Mutating a minibinder against an Actinomadura monooxygenase

The target is the antibiotic biosynthesis monooxygenase from Actinomadura.

Target sequence: MFVVIVNMRVEPGKLDDFRGALTENAEATRREPGCLRFDVLQTTDDPCAFVLHEIYRDEHAFFHEHRSASHYPSWKAASAACVVPGTHQNTYCVPAELLAPGKQDHQGR

Starting binder sequence: SDEELVKELNKKLDEFEKAIEEPNSEERERKINKLFDEIDRLQNSVKDREIAVEYAEKLVALMQKEVDRQ

A model of the two together, with the target as the first chain:
Amino acid sequence: MFVVIVNMRVEPGKLDDFRGALTENAEATRREPGCLRFDVLQTTDDPCAFVLHEIYRDEHAFFHEHRSASHYPSWKAASAACVVPGTHQNTYCVPAELLAPGKQDHQGR
Amino acid sequence: SDEELVKELNKKLDEFEKAIEEPNSEERERKINKLFDEIDRLQNSVKDREIAVEYAEKLVALMQKEVDRQ
Repeated sequence: MFVVIVNMRVEPGKLDDFRGALTENAEATRREPGCLRFDVLQTTDDPCAFVLHEIYRDEHAFFHEHRSASHYPSWKAASAACVVPGTHQNTYCVPAELLAPGKQDHQGR
Repeated sequence: SDEELVKELNKKLDEFEKAIEEPNSEERERKINKLFDEIDRLQNSVKDREIAVEYAEKLVALMQKEVDRQ
């Protein structure tokens, strides 16, 4: 599993345009065979601040398959037009409690 | 400044395009992933919206070229 945490802040006057683009990106990304989870989160104290919680099968599913998907160019252009400069940050993670590769526990979980 | 960001963006885009021509390897793939992230980070810091969009489009066009190369 490869986790991507995205933080970004949107210009207030572009919030509606951004929400449309974000919804389309989230829906299309969830259809990617390598996407396991895609959560769109808005912070409680700033309606222009967003957190994306993305989980992919592996690094290749994110860095190659997602970034080359047919819906990605439109999302990237919308983000570049709407996001406050300097506020977009990606944080890459692996599950801290599931760092052992390759096995599922079949004993009643 | 945007002027300094554009100079660095053009350099990294050139490096990305050259990396696409390298023989396939895990090292090449990691280099391309890193270059994408560096360009994306620089582009996200650009204040002029027309320039920001221009370089976002250049980045995704290079990624499409990488996919087509394979």

Every structure and effect described here comes from computational prediction, with nothing measured in the lab.

Round 1. D40V/N44L/K47E is predicted to be severely damaging. In the starting binder, D40 on helix 2 forms a salt bridge with target K76, nearby N44 hydrogen bonds to target K76 and H88, and loop residue K47 rests against target P85. The mutant cannot be placed reliably on the target. Stripping both polar groups from around the lysine is a plausible cause, though the three mutations cannot be separated.

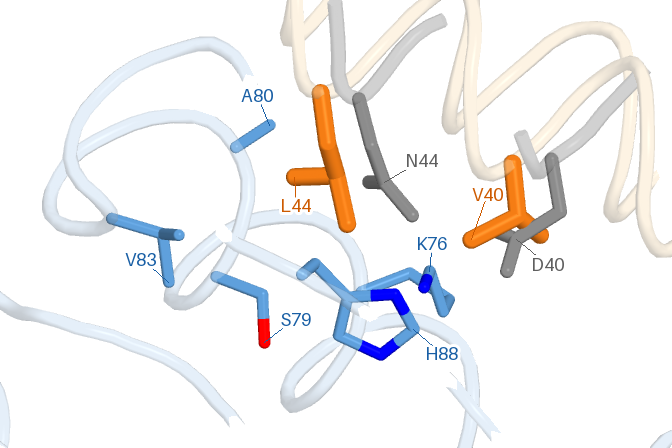
N44L and D40V near target K76, S79, A80, V83 and H88, with old side chains in gray, new ones in orange and target residues in blue. Only one of the repeated predictions is pictured each time, with dashes for its possible hydrogen bonds; only those that persist from model to model count as bonds in the text.

Round 2. D40L alone is expected to hurt badly. The salt bridge gives way to a leucine that only grazes target R67 and K76, and binder N44 and A56 lose their contacts with K76 too. Leucine offers nothing to a positive charge, so the aspartate probably holds the lysine where its neighbors can use it.

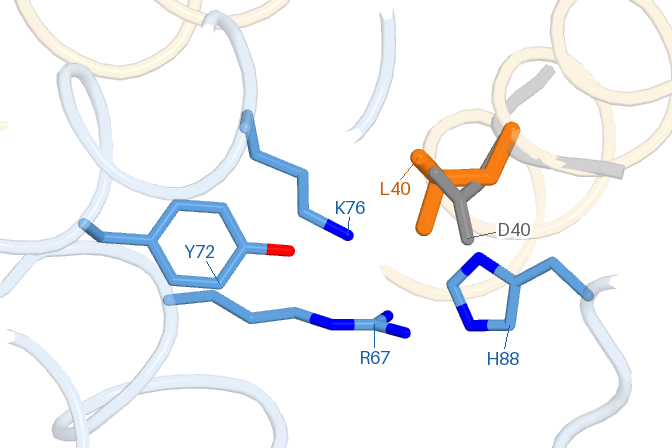
D40L with target R67, Y72, K76 and H88.

Round 3. N44F is predicted to be advantageous. The binder gives up the asparagine's hydrogen bonds to target K76 and H88 but keeps the backbone hydrogen bond with target G86. The new ring lies against target S79, V83 and H88, and covering that patch with a nonpolar surface appears to be worth more than the lost bonds. This mutant becomes the parent sequence.

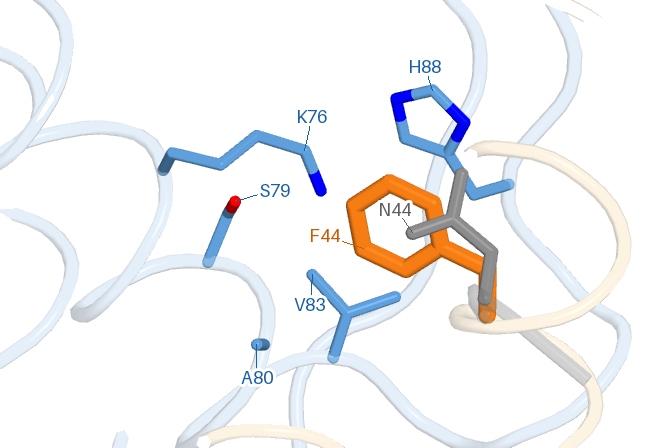
N44F beside target K76, S79, A80, V83 and H88.

Round 4. R49H/V60T/E66D is expected to help. On helix 3, binder R49 forms a salt bridge with target E11 and a hydrogen bond to the V83 backbone, but sits close to the positive K14. Histidine hydrogen bonds to E11 and to the backbone of target A80 and A81, likely with less repulsion. Binder T60 keeps valine's contacts with target Y72, P73 and K76, and position 66 stays off the interface. Elsewhere, binder A52 reaches target A80 while binder V67 slips from target S68. The contacts point to H49, but credit belongs to the set, and all three mutations join N44F in the parent sequence.

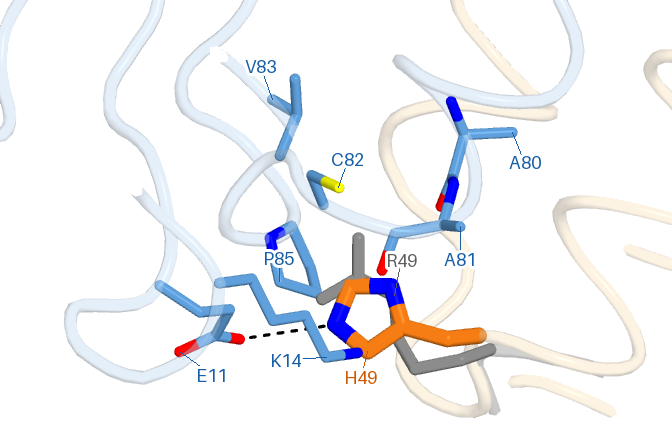
R49H with target E11, K14, A80, A81, V83 and P85.

Round 5. For E29Q/F44Y/A56I, the prediction is heavy damage. Binder position 29 has no lasting contact either way. Y44 adds hydrogen bonds to target K76 and S79 but loses the backbone bond with G86, while I56 on helix 3 extends to target A77. Binder Q43 loses target K76 and A80, and binder H49 loses its bond to E11. The larger side chains may be nudging the binder out of position.

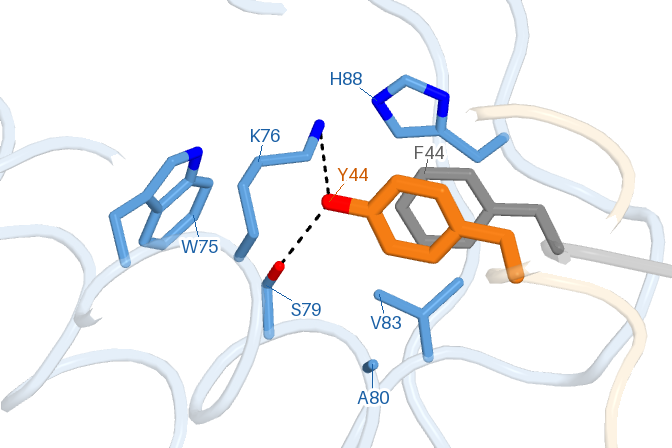
F44Y among target W75, K76, S79, A80, V83 and H88.

Round 6. D40E/V46A/L59K is expected to hurt a great deal. Binder E40 keeps the K76 salt bridge and also reaches target H88 and N90, while positions 46 and 59 remain marginal. However, binder Q43 loses both its partners, and H49 loses its bond to the target A81 backbone. The longer acid may shift the fit, or losing two hydrophobic side chains may unsettle the binder itself. Keeping the charge pair is not enough in this combination.

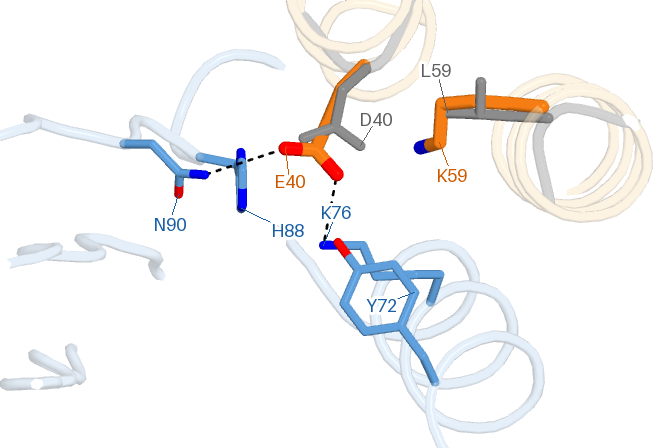
D40E and L59K near target Y72, K76, H88 and N90.

Round 7. On its own, D40R is predicted to be highly damaging. No dependable bound arrangement emerges. The mutation puts a long, positive side chain where an acid pairs with target K76, so repulsion is a natural explanation. Together with D40L, this suggests that the lysine needs its negative partner.

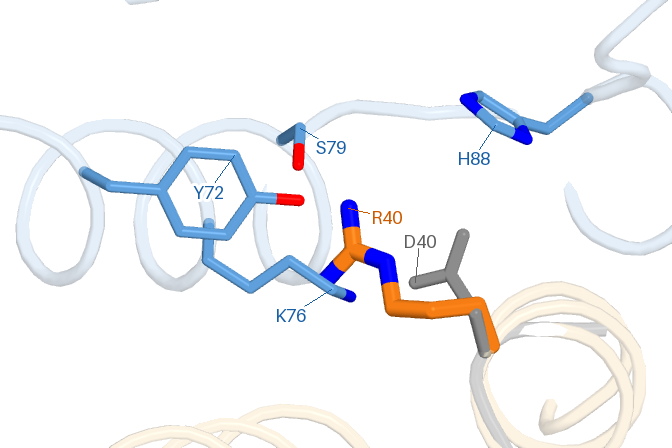
The D40R variant laid onto the parent's pose, with target Y72, K76, S79 and H88.

Round 8. F36T/D37K/S45G is expected to hurt substantially. On helix 2, binder F36 lies against target R67 and Y72, while D37 forms a salt bridge with R67 and a hydrogen bond with target Y92. T36 touches only target F63, and K37 touches F63 and Y92 without either polar interaction. Binder G45 stays peripheral. Although binder D40 picks up R67, F44 comes away from target S79 and V83. Losing both the ring and the acid beside the arginine probably drives the decline.

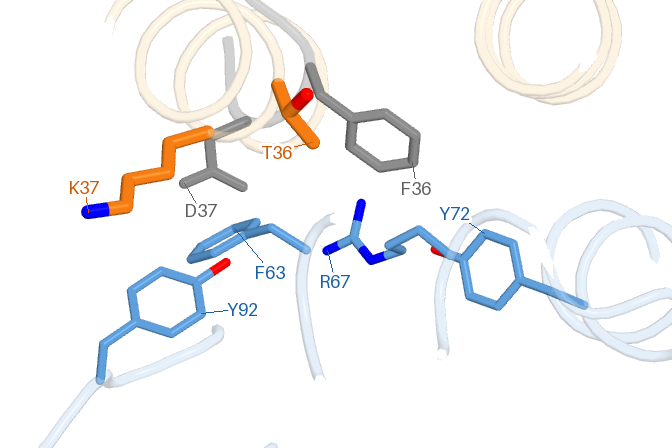
D37K and F36T facing target F63, R67, Y72 and Y92.

Round 9. Q43W/V53I/T60I is predicted to be very damaging. Binder W43 spreads over target K76, S79 and A80 but cannot reproduce glutamine's hydrogen bond to the lysine. I53 keeps valine's contacts with target A80 and A81, whereas I60 loses target Y72. The binder's A52 and A56 also lift off, which suggests that the added bulk props helix 3 away from the target.

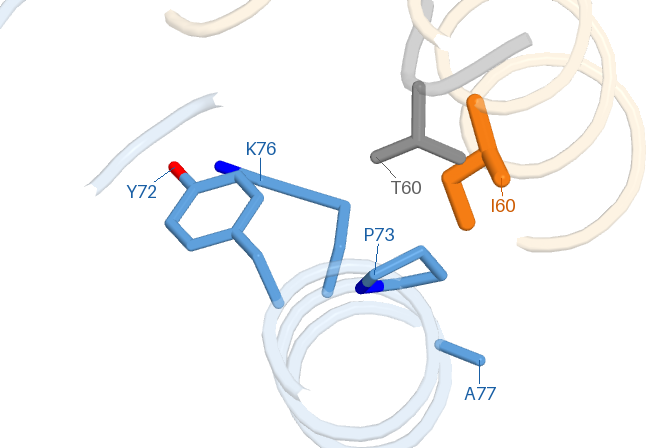
T60I against target Y72, P73, K76 and A77.

Round 10. With E29K/F44Y/T60G, the design is expected to be hurt severely. Binder K29 makes no stable contact, and Y44 retains the phenylalanine's interactions while adding a hydrogen bond to target S79. G60 abandons target Y72, P73 and K76, and binder Q43 and A52 both lose target A80. Glycine is the leading suspect, since it removes a contacting side chain and tends to weaken helices, but tyrosine may contribute too.

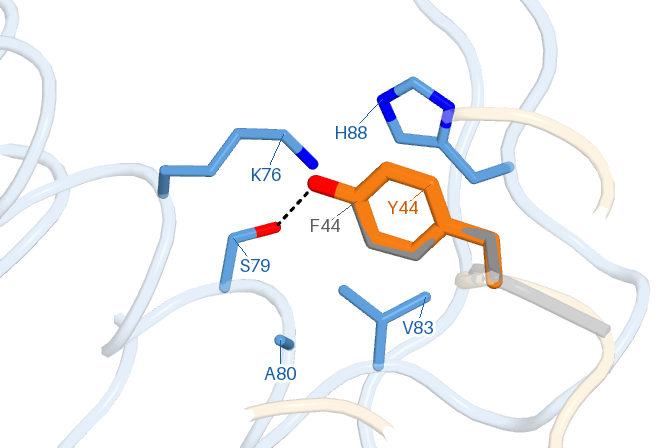
F44Y with target K76, S79, A80, V83 and H88.

Round 11. K47T is predicted to be tolerated, with essentially no change. Threonine in this binder loop rests on target P85 just as lysine does, so the contact seems to need neither length nor positive charge. The parent sequence keeps K47.

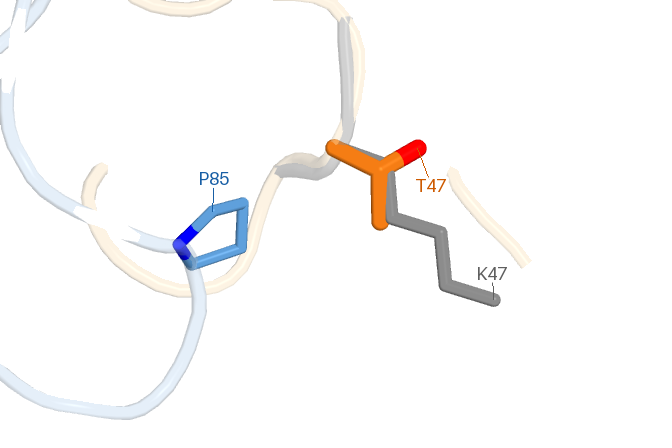
K47T next to target P85.

Round 12. E29K by itself is expected to neither help nor hurt, and it is not carried forward. Neither side chain at this helix 2 position engages the target consistently. That makes F44Y, T60G or the pair the likelier source of the damage in round 10.

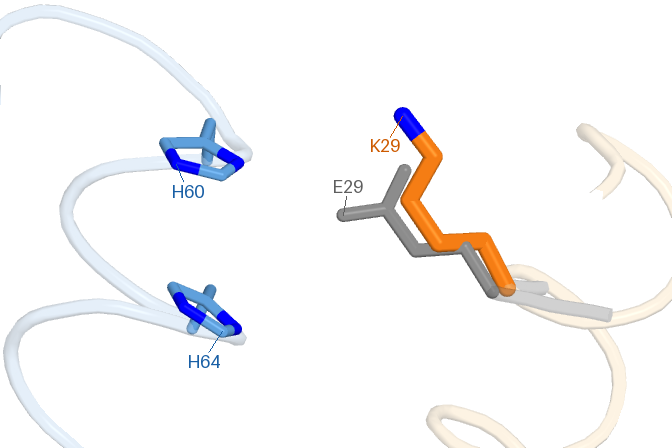
E29K near target H60 and H64.

Round 13. N33Y is predicted to be tolerated. Tyrosine meets target F63 as asparagine does, and binder R30 gains a salt bridge with target E59. The contacts do not explain why these additions bring no benefit. N33 stays in the parent sequence.

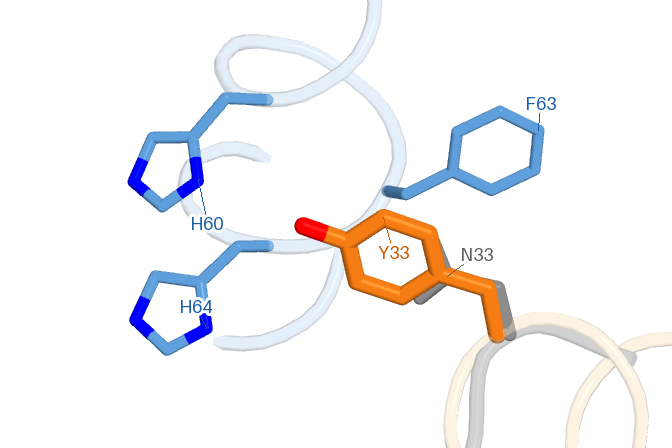
N33Y beside target H60, F63 and H64.

Round 14. E29N/A56W/V67Y is expected to do major damage. Binder N29 stays clear of the target, and Y67 settles against target S68. W56 replaces alanine's modest contact with target K76 by spanning Y72, P73, K76 and A77 and hydrogen bonding to the P73 backbone. Yet binder Q43 and A52 lose their grip. As with isoleucine in round 5, a bigger residue at 56 may gain local contacts by displacing its neighbors.

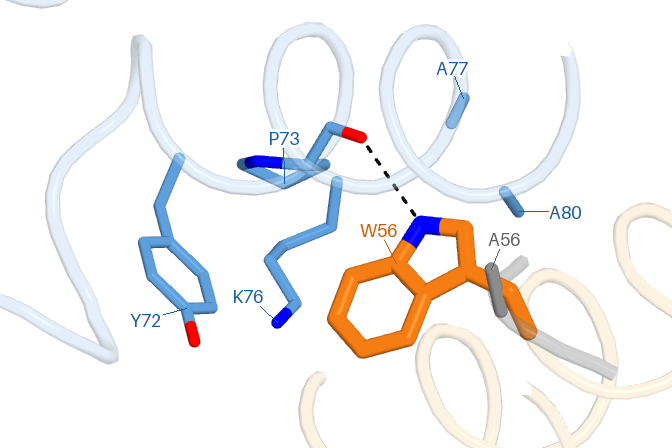
A56W with target Y72, P73, K76, A77 and A80.

Round 15. The prediction for S45N is that it is tolerated, without a gain. At the end of binder helix 2, both small polar residues merely brush target P85 and G86, so little is at stake. The parent sequence retains serine.

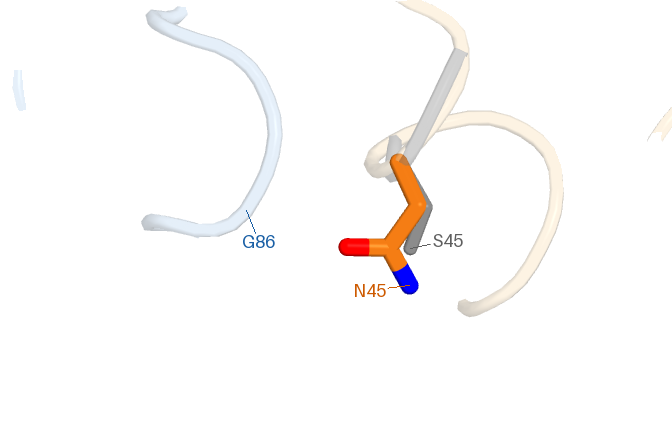
S45N near target G86.

Round 16. F44R is expected to hurt. Arginine preserves the backbone bond with target G86 and the contact with H88, but leaves S79 and V83. Binder Q43 also loses target A80, and binder D37 sits less closely against target Y92. This single mutation supports the inference from round 3 that the patch prefers a nonpolar ring.

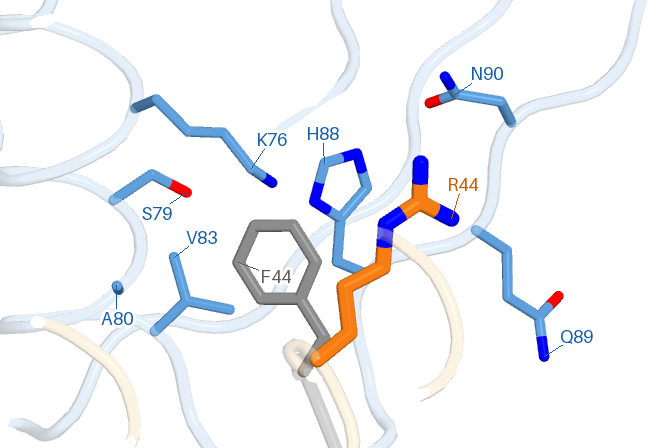
F44R among target K76, S79, V83, H88, Q89 and N90.

Round 17. D40Y/Q43T/V53M is predicted to be strongly damaging. The complex is too uncertain to read new contacts from. The mutations remove the binder's salt bridge to target K76, shorten the side chain that hydrogen bonds to it, and lengthen the one facing target A80 and A81. Given rounds 2 and 7, losing D40 could be sufficient.

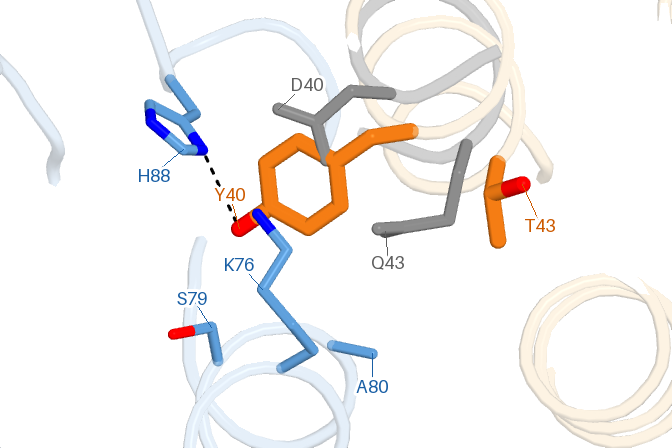
D40Y and Q43T near target K76, S79, A80 and H88.

Round 18. Q70N is expected to be tolerated and leaves the design about level. The binder's last residue goes from skimming target H64 to having no regular contact, which suggests that this tip contributes little. The mutation is not kept.

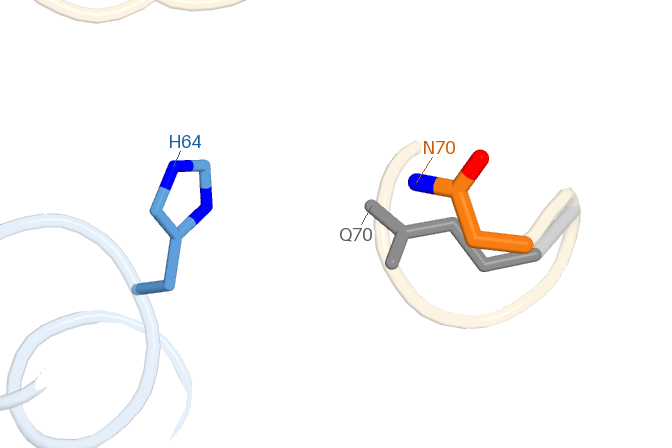
Q70N near target H64.

Round 19. N33S/V46Y/A56L is predicted to hurt severely. In the parent sequence, N33 touches target F63, V46 lies at the fringe of target P85, and A56 sits against target K76. The mutant has no trustworthy placement. Crowding at 56 would fit rounds 5 and 14, but that position never changes alone, and the bulky loop tyrosine or the serine could also matter.

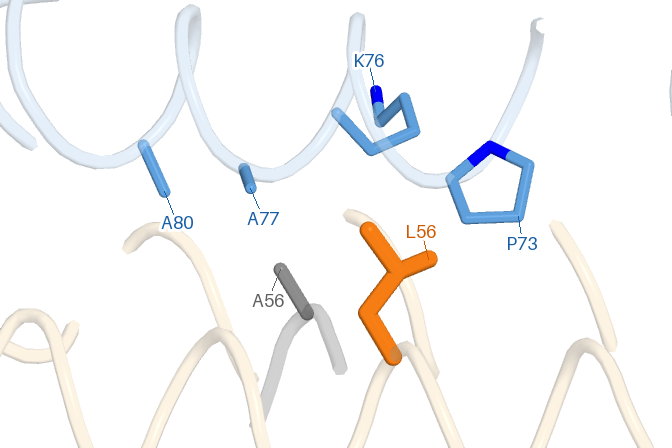
A56L facing target P73, K76, A77 and A80.

The best design overall is the parent sequence from round 4, carrying N44F/R49H/V60T/E66D. It is predicted to be far better than the starting binder, and its modelled interface is confident.

Final binder sequence: SDEELVKELNKKLDEFEKAIEEPNSEERERKINKLFDEIDRLQFSVKDHEIAVEYAEKLTALMQKDVDRQ

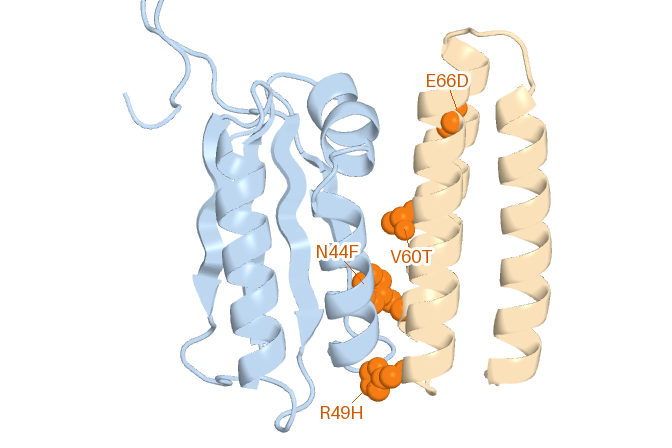
The whole final complex, with the target in pale blue, the binder in pale orange and side chains that differ from the start as orange spheres.

The predictions favor a binder organized around target K76, with aspartate at binder position 40 supplying the salt bridge and Q43 adding a hydrogen bond. Hydrophobic or positive replacements at 40 fare very poorly, and even glutamate does so in the one combination tried. The other clear preference is phenylalanine at 44, covering target S79, V83 and H88. It outperforms asparagine and arginine, while tyrosine appears only in much poorer combinations.

The remaining preferences rest on grouped mutations and are less certain. The models favor an aromatic ring at binder 36 and an acid at 37 beside target R67, and histidine at 49, where a hydrogen bond donor can reach target E11 and the A80 and A81 backbone without a full positive charge near K14. Along the target helix from Y72 to A81, they favor compact binder residues: A52, V53, A56 and T60. Extra bulk on that face and glycine at 60 are best avoided, as is any new contact that costs Q43 its hold. Binder positions 29, 33, 45, 47 and 70 each accept the single substitution tried, with no predicted gain.